# Designing a minibinder for a bacterial Roadblock/LAMTOR2 domain-containing protein

Target sequence: MRARAPRSDGSTMIDTKVLEAAVHDLRSILRDGLLATDIWERSAGLSLAGFNQQPVAVALFTRITEELDSSLRDSNFPPLGRYYLLDMAGNHTVVVLNHGTLLQGMLVDNKRANLGILISVAIPRMIETIAHASAR

Starting binder: VKARIPGKGPVIEIELREDGSYTMRAYLEDDGSPLSDESYRIAEEVARRVAEILRRYRDELRAL

Here is the predicted structure of the unmutated complex.
Amino acid sequence: MRARAPRSDGSTMIDTKVLEAAVHDLRSILRDGLLATDIWERSAGLSLAGFNQQPVAVALFTRITEELDSSLRDSNFPPLGRYYLLDMAGNHTVVVLNHGTLLQGMLVDNKRANLGILISVAIPRMIETIAHASAR
Amino acid sequence: VKARIPGKGPVIEIELREDGSYTMRAYLEDDGSPLSDESYRIAEEVARRVAEILRRYRDELRAL
């Protein structure tokens, strides 16, 4: 007798092993320049994987990203691309990556991380790796 | 707070100043060349809206 148990719904949409691998990769690329990262479903607002997870930041950037999406749409500007970046006081950078149904935030210490490595290595690696987690 | 929003083609950079005013730059990502007059007017409207978002969340952003 064949069991058609509920294996196909939640687990095949989001592969948390892929998310954990992405967090590992990001930490190895940015080292002590990475202060925190979270990967979450934009609809739920709860982190599925991360390092030094920041639930307040997850909630904040879910709201900010939604308002950015609306503003671009209402202005007939091209939709939000793969990421946006906030240059913050205290030598901090926030990057928010748009992976589709997932968002990823990272908090970066500019004194310990190189912006070139962030843009040319870290962000592309996250895009490539996370593409495997959000397959349907 | 300085936001950079890269799109496919155009990039908008907005800096929200301490007094609540903002500045913007808009250019094509691939070579930094200026936008057409029409695209620049659209970018100005986007910048205005983004500046309002940054103002609304200013205290929360500062707390990070």

The structures and binding effects described here are all computed predictions rather than measurements.

## Step 1: P6->V and K8->E

Does the binder gain affinity from P6->V and K8->E together?

Prediction: Yes, affinity improves over the starting design.

On the binder's first strand, valine keeps proline's packing against the target's Y83 and adds a backbone hydrogen bond to it, plausibly using the amide hydrogen that proline lacks. Binder I5 also settles against target L68 and Y84. Loop position 8 makes no lasting contact either way. Neither mutation can be credited alone, and both carry forward into the reference, the best design so far.

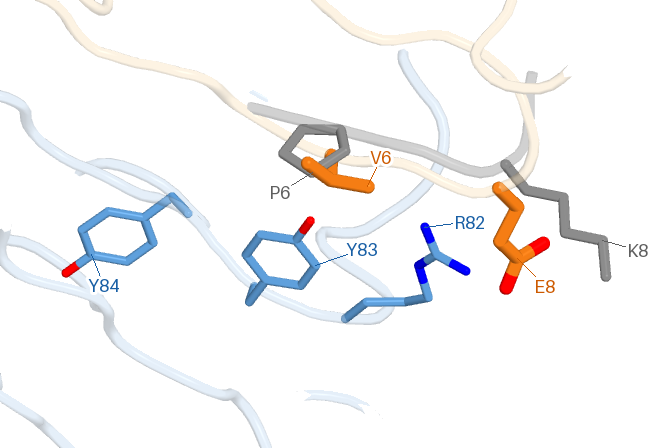
P6->V and K8->E near target R82, Y83 and Y84, with old side chains gray, new ones orange and target residues blue. In every panel, a dashed line is a polar contact in that particular model; a bond that most other predictions lack is treated as absent in the text.

## Step 2: L64->A

Is L64->A a better binder than the reference, worse, or equivalent?

Prediction: Worse binder.

The binder's final leucine covers target A57, L60, F61 and M88, whereas alanine only grazes M88. The shorter side chain probably leaves this hydrophobic patch exposed. L64 stays.

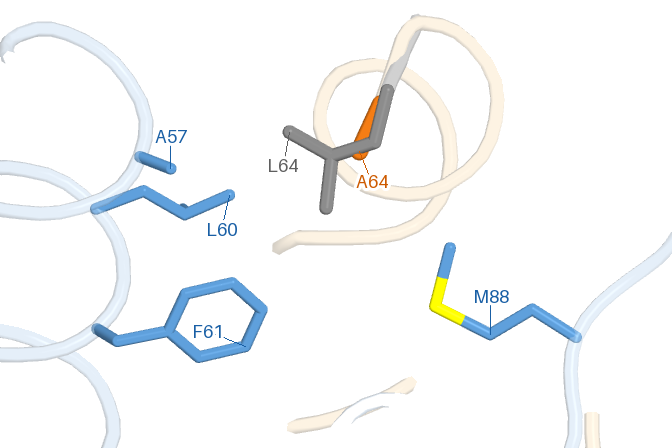
L64->A beside target A57, L60, F61 and M88.

## Step 3: I12->V

Claim: I12->V binds better than the reference. Agree or disagree?

Prediction: Disagree; it's about equal.

Both residues pack against the target's F77 from the second strand, so isoleucine's extra carbon seems dispensable. The reference keeps I12.

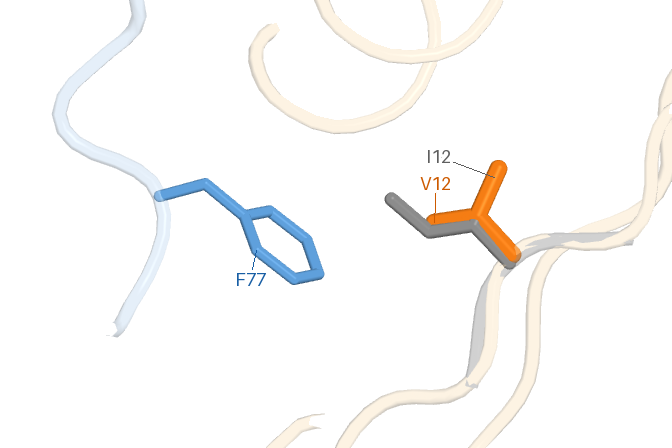
I12->V beside target F77.

## Step 4: I14->V

Is I14->V a gain-of-affinity mutation?

Prediction: Yes, affinity improves.

This second-strand position has no persistent target contact before or after. Elsewhere, binder E8 meets target R82, while binder L61 and L64 lose touch with target I64 and L60, respectively. These shifts don't clearly explain the gain. V14 joins the reference.

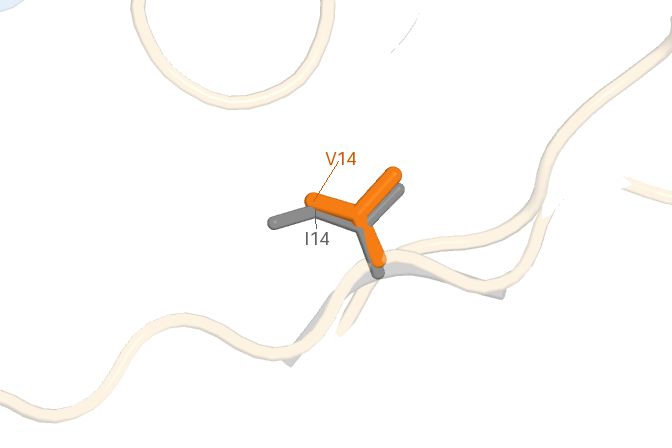
I14->V, with no target residue close enough to draw.

## Step 5: R49->H

How does R49->H compare: better, worse, or equivalent?

Prediction: Equivalent.

From the binder's helix, arginine packs against target S71, forms a salt bridge with D74 and hydrogen-bonds to S75. Histidine keeps only the packing. The polar links may be worth little because water competes for them. R49 remains.

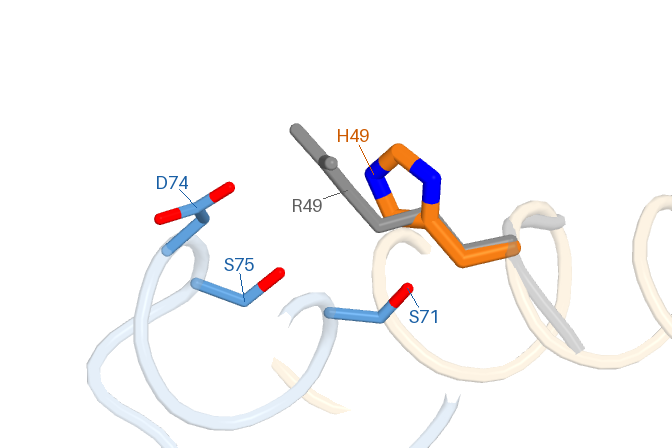
R49->H near target S71, D74 and S75.

## Step 6: L61->E

Claim: L61->E makes a stronger binder. Agree or disagree?

Prediction: Disagree; it binds far worse.

Near the end of the helix, leucine nestles among the target's F61, L86 and M88. Glutamate merely brushes M88, and binder L64 loses its own contact with that methionine. A charged group is probably costly to bury in such greasy surroundings. L61 stays.

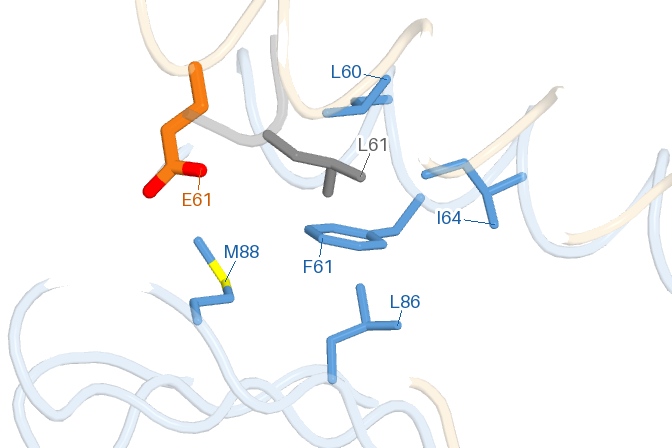
L61->E among target L60, F61, I64, L86 and M88.

## Step 7: K2->A

Does K2->A raise affinity?

Prediction: No, it reduces affinity.

The first strand keeps its backbone hydrogen bond to target D87 with either residue, so the contacts leave the loss unexplained. Lysine might offer a looser attraction to that aspartate, or suit the strand better. K2 is retained.

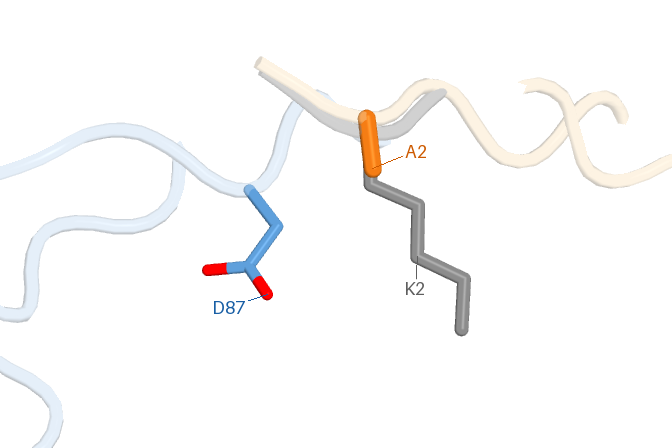
K2->A beside target D87.

## Step 8: V6->D and R49->A

Evaluate V6->D with R49->A: better, worse, or equivalent?

Prediction: Equivalent.

Aspartate preserves valine's contacts with target Y83, adds backbone bonding to G81, and engages R82 through a salt bridge and a hydrogen bond. Alanine on the helix gives up target D74 and S75 and hardly reaches S71. A gain may offset a loss, or both changes may matter little. Neither is kept.

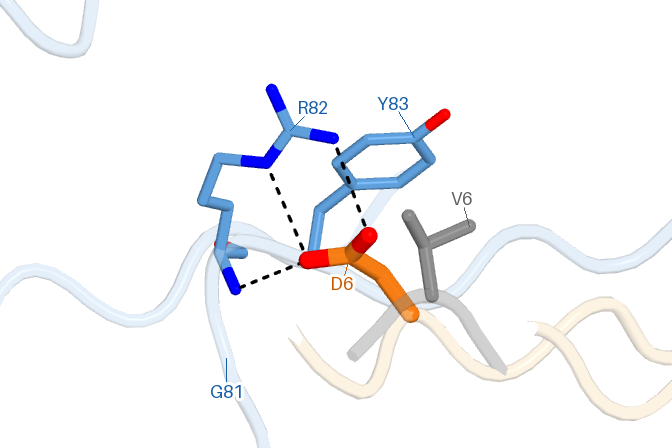
V6->D near target G81, R82 and Y83.

## Step 9: I5->T

Claim: I5->T outperforms the reference. Agree or disagree?

Prediction: Disagree; it binds far worse.

Isoleucine reaches from the first strand to the target's L68 and Y84. Threonine loses L68 and only skims Y83 and Y84. Both residues suit strands, so the likely problem is a smaller, polar side chain in a hydrophobic site. I5 stays.

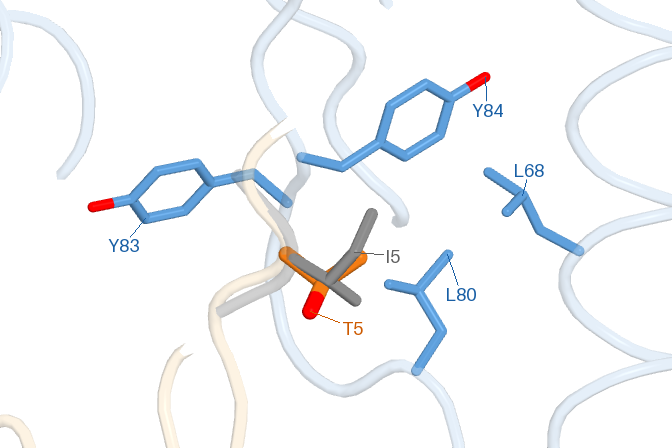
I5->T near target L68, L80, Y83 and Y84.

## Step 10: I12->W

Is I12->W a gain-of-affinity mutation?

Prediction: No, it reduces affinity sharply.

Tryptophan still touches target F77, but binder P10 loses that residue and binder I5 loses target L68. Since valine is tolerated here, the bulky ring probably crowds its neighbors out of place. I12 stays.

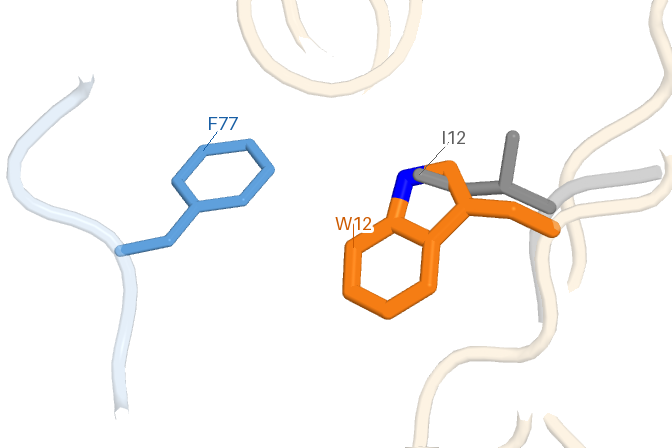
I12->W beside target F77.

## Step 11: E45->T and L61->E

With E45->T and L61->E together, is the binder better, worse, or equivalent?

Prediction: A far worse binder.

Helix position 45 has only marginal contact with target S75 in either form. E61 again gives up leucine's packing against target F61 and L86, barely retaining M88. L61->E alone causes a large predicted drop, so it probably dominates, leaving threonine's effect unclear. Both are discarded.

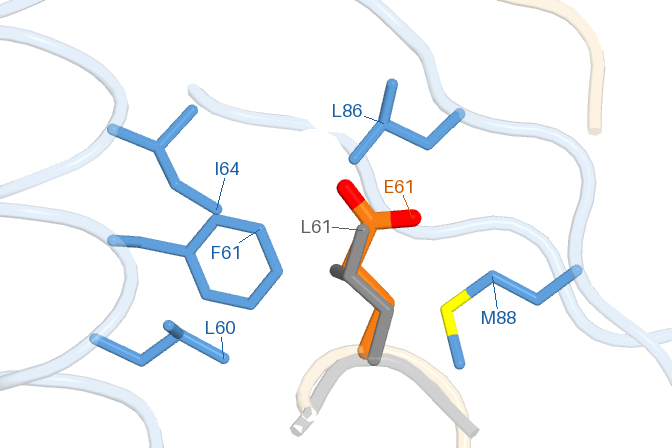
L61->E surrounded by target L60, F61, I64, L86 and M88.

## Step 12: V6->I and E60->V

Claim: combining V6->I and E60->V improves binding. Agree or disagree?

Prediction: Disagree; it binds far worse.

Isoleucine keeps valine's backbone bond and packing with target Y83. On the helix, V60 still touches target L60 but cannot form glutamate's salt bridge with R63, and binder R56 stops packing against target E67. Valine also favors helices less, which may contribute, but the two mutations' effects cannot be separated. Neither carries forward.

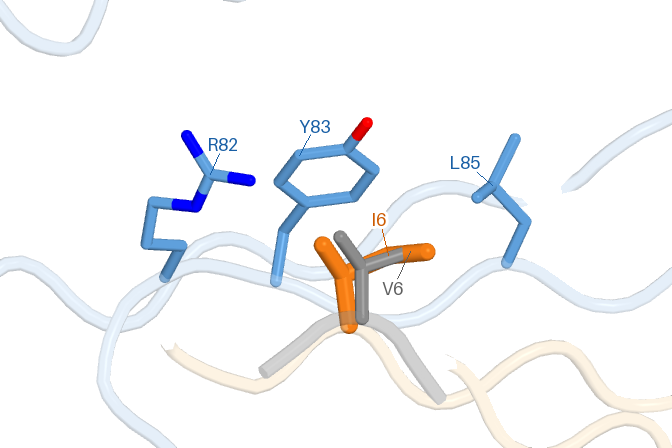
V6->I near target R82, Y83 and L85.

## Step 13: I42->K

Does I42->K bring a gain in affinity?

Prediction: Yes, affinity improves.

Early in the helix, isoleucine contacts only target F77. Lysine keeps that contact, packs against N76 and hydrogen-bonds to its backbone, while binder A43 also meets F77. A long carbon chain with a polar tip seems to suit this edge of the target's loop. The gain comes even though binder E60 loses its salt bridge to target R63. K42 enters the reference.

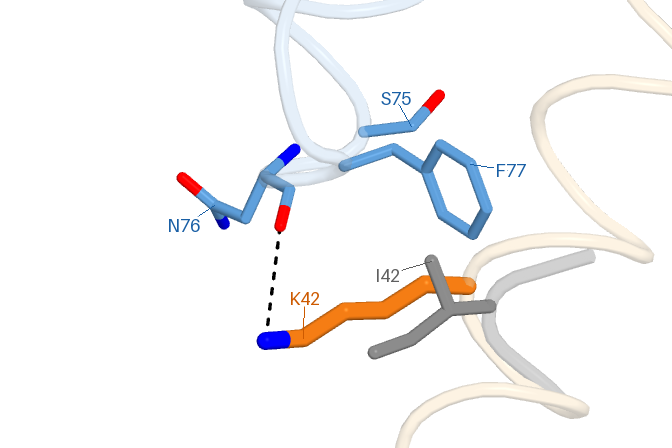
I42->K near target S75, N76 and F77.

## Step 14: G7->T

Evaluate G7->T: better binder, worse binder, or equivalent?

Prediction: Better binder.

In the loop after the first strand, glycine offers a backbone hydrogen bond to target R82. Threonine instead packs against target L72, F77 and P78, probably filling space that glycine leaves empty. Binder V6 gains a backbone bond to target G81, and binder I5 regains target Y84, although K42's hydrogen bond and R49's salt bridge disappear. T7 is carried forward.

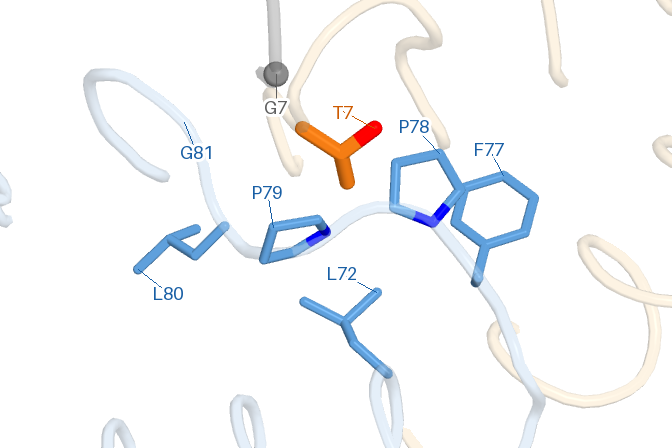
G7->T near target L72, F77, P78, P79, L80 and G81.

## Step 15: L61->M

Claim: L61->M binds more tightly than the reference. Agree or disagree?

Prediction: Disagree; it's about equal.

Methionine keeps target F61 and M88 and trades L86 for I64. Set beside the glutamate result, this suggests the site needs nonpolar bulk but allows some freedom of shape. L61 remains.

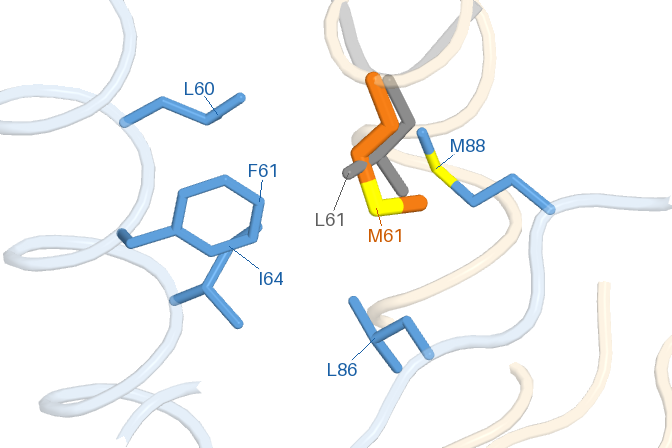
L61->M among target L60, F61, I64, L86 and M88.

## Step 16: V6->P and S39->L

Do V6->P and S39->L together increase affinity?

Prediction: No, affinity is essentially unchanged.

Proline loses the backbone bond to target Y83 but keeps the packing there and the bond to G81. Leucine, early in the helix, rests against target F77, which serine scarcely reaches. The new packing may compensate for the lost bond, though neither mutation is tested alone. Neither is adopted.

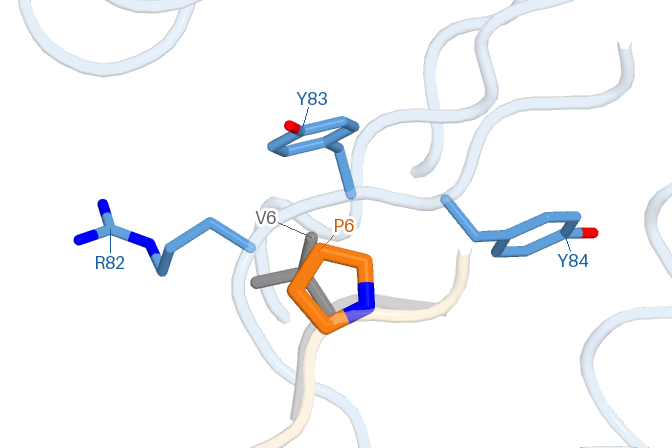
V6->P near target R82, Y83 and Y84.

## Step 17: Y57->F

Is Y57->F better, worse, or equivalent as a binder?

Prediction: Equivalent.

Both rings lie against target L60, I64 and E67 from the binder's helix. Phenylalanine loses the hydrogen bond to E67 and adds packing with R63, suggesting that tyrosine's hydroxyl is optional. Y57 stays.

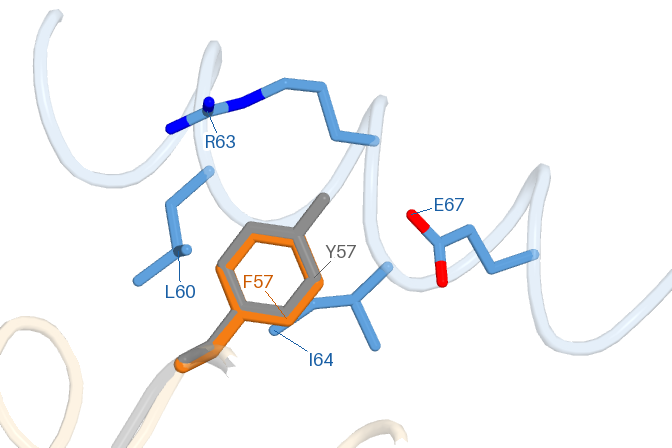
Y57->F near target L60, R63, I64 and E67.

## The final design

The best design overall comes from step 14 and carries P6->V, G7->T, K8->E, I14->V and I42->K. It is predicted to bind far better than the start, with a confidently modelled interface.

Final binder: VKARIVTEGPVIEVELREDGSYTMRAYLEDDGSPLSDESYRKAEEVARRVAEILRRYRDELRAL

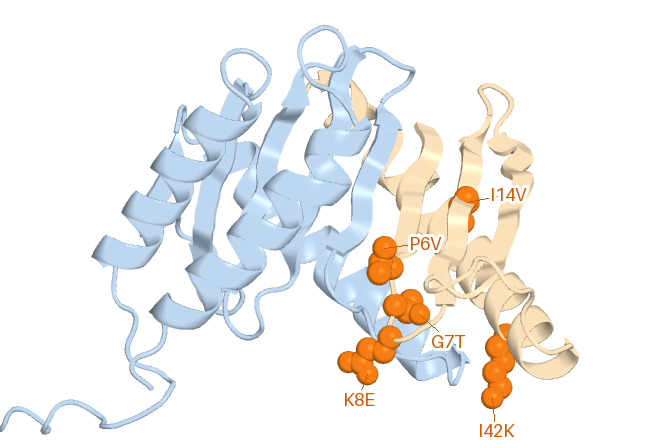
The final complex, with the target pale blue, the binder pale orange and side chains that differ from the start as orange spheres.

## What this target wants

The predictions favor a binder strand paired with the target's edge, with binder positions 2, 4 and 6 making backbone bonds to target D87, L85, Y83 and G81. Lysine does better than alanine at position 2, and position 5 needs a hydrophobic side chain such as isoleucine to reach target L68 and Y84.

Around target F77, the favored binder residues are threonine at 7, isoleucine or valine at 12, and lysine at 42. Along the helix, tyrosine or phenylalanine serves at 57. Leucine or methionine at 61 and leucine at 64 cover the patch around target F61. Away from the interface, valine is preferred to isoleucine at 14.

Polar side-chain bonds from binder positions 49 and 57 appear expendable. The predictions argue against a negative charge at 61, a small polar residue at 5, a bulky ring at 12, trimming 64 to alanine, and pairing isoleucine at 6 with valine at 60.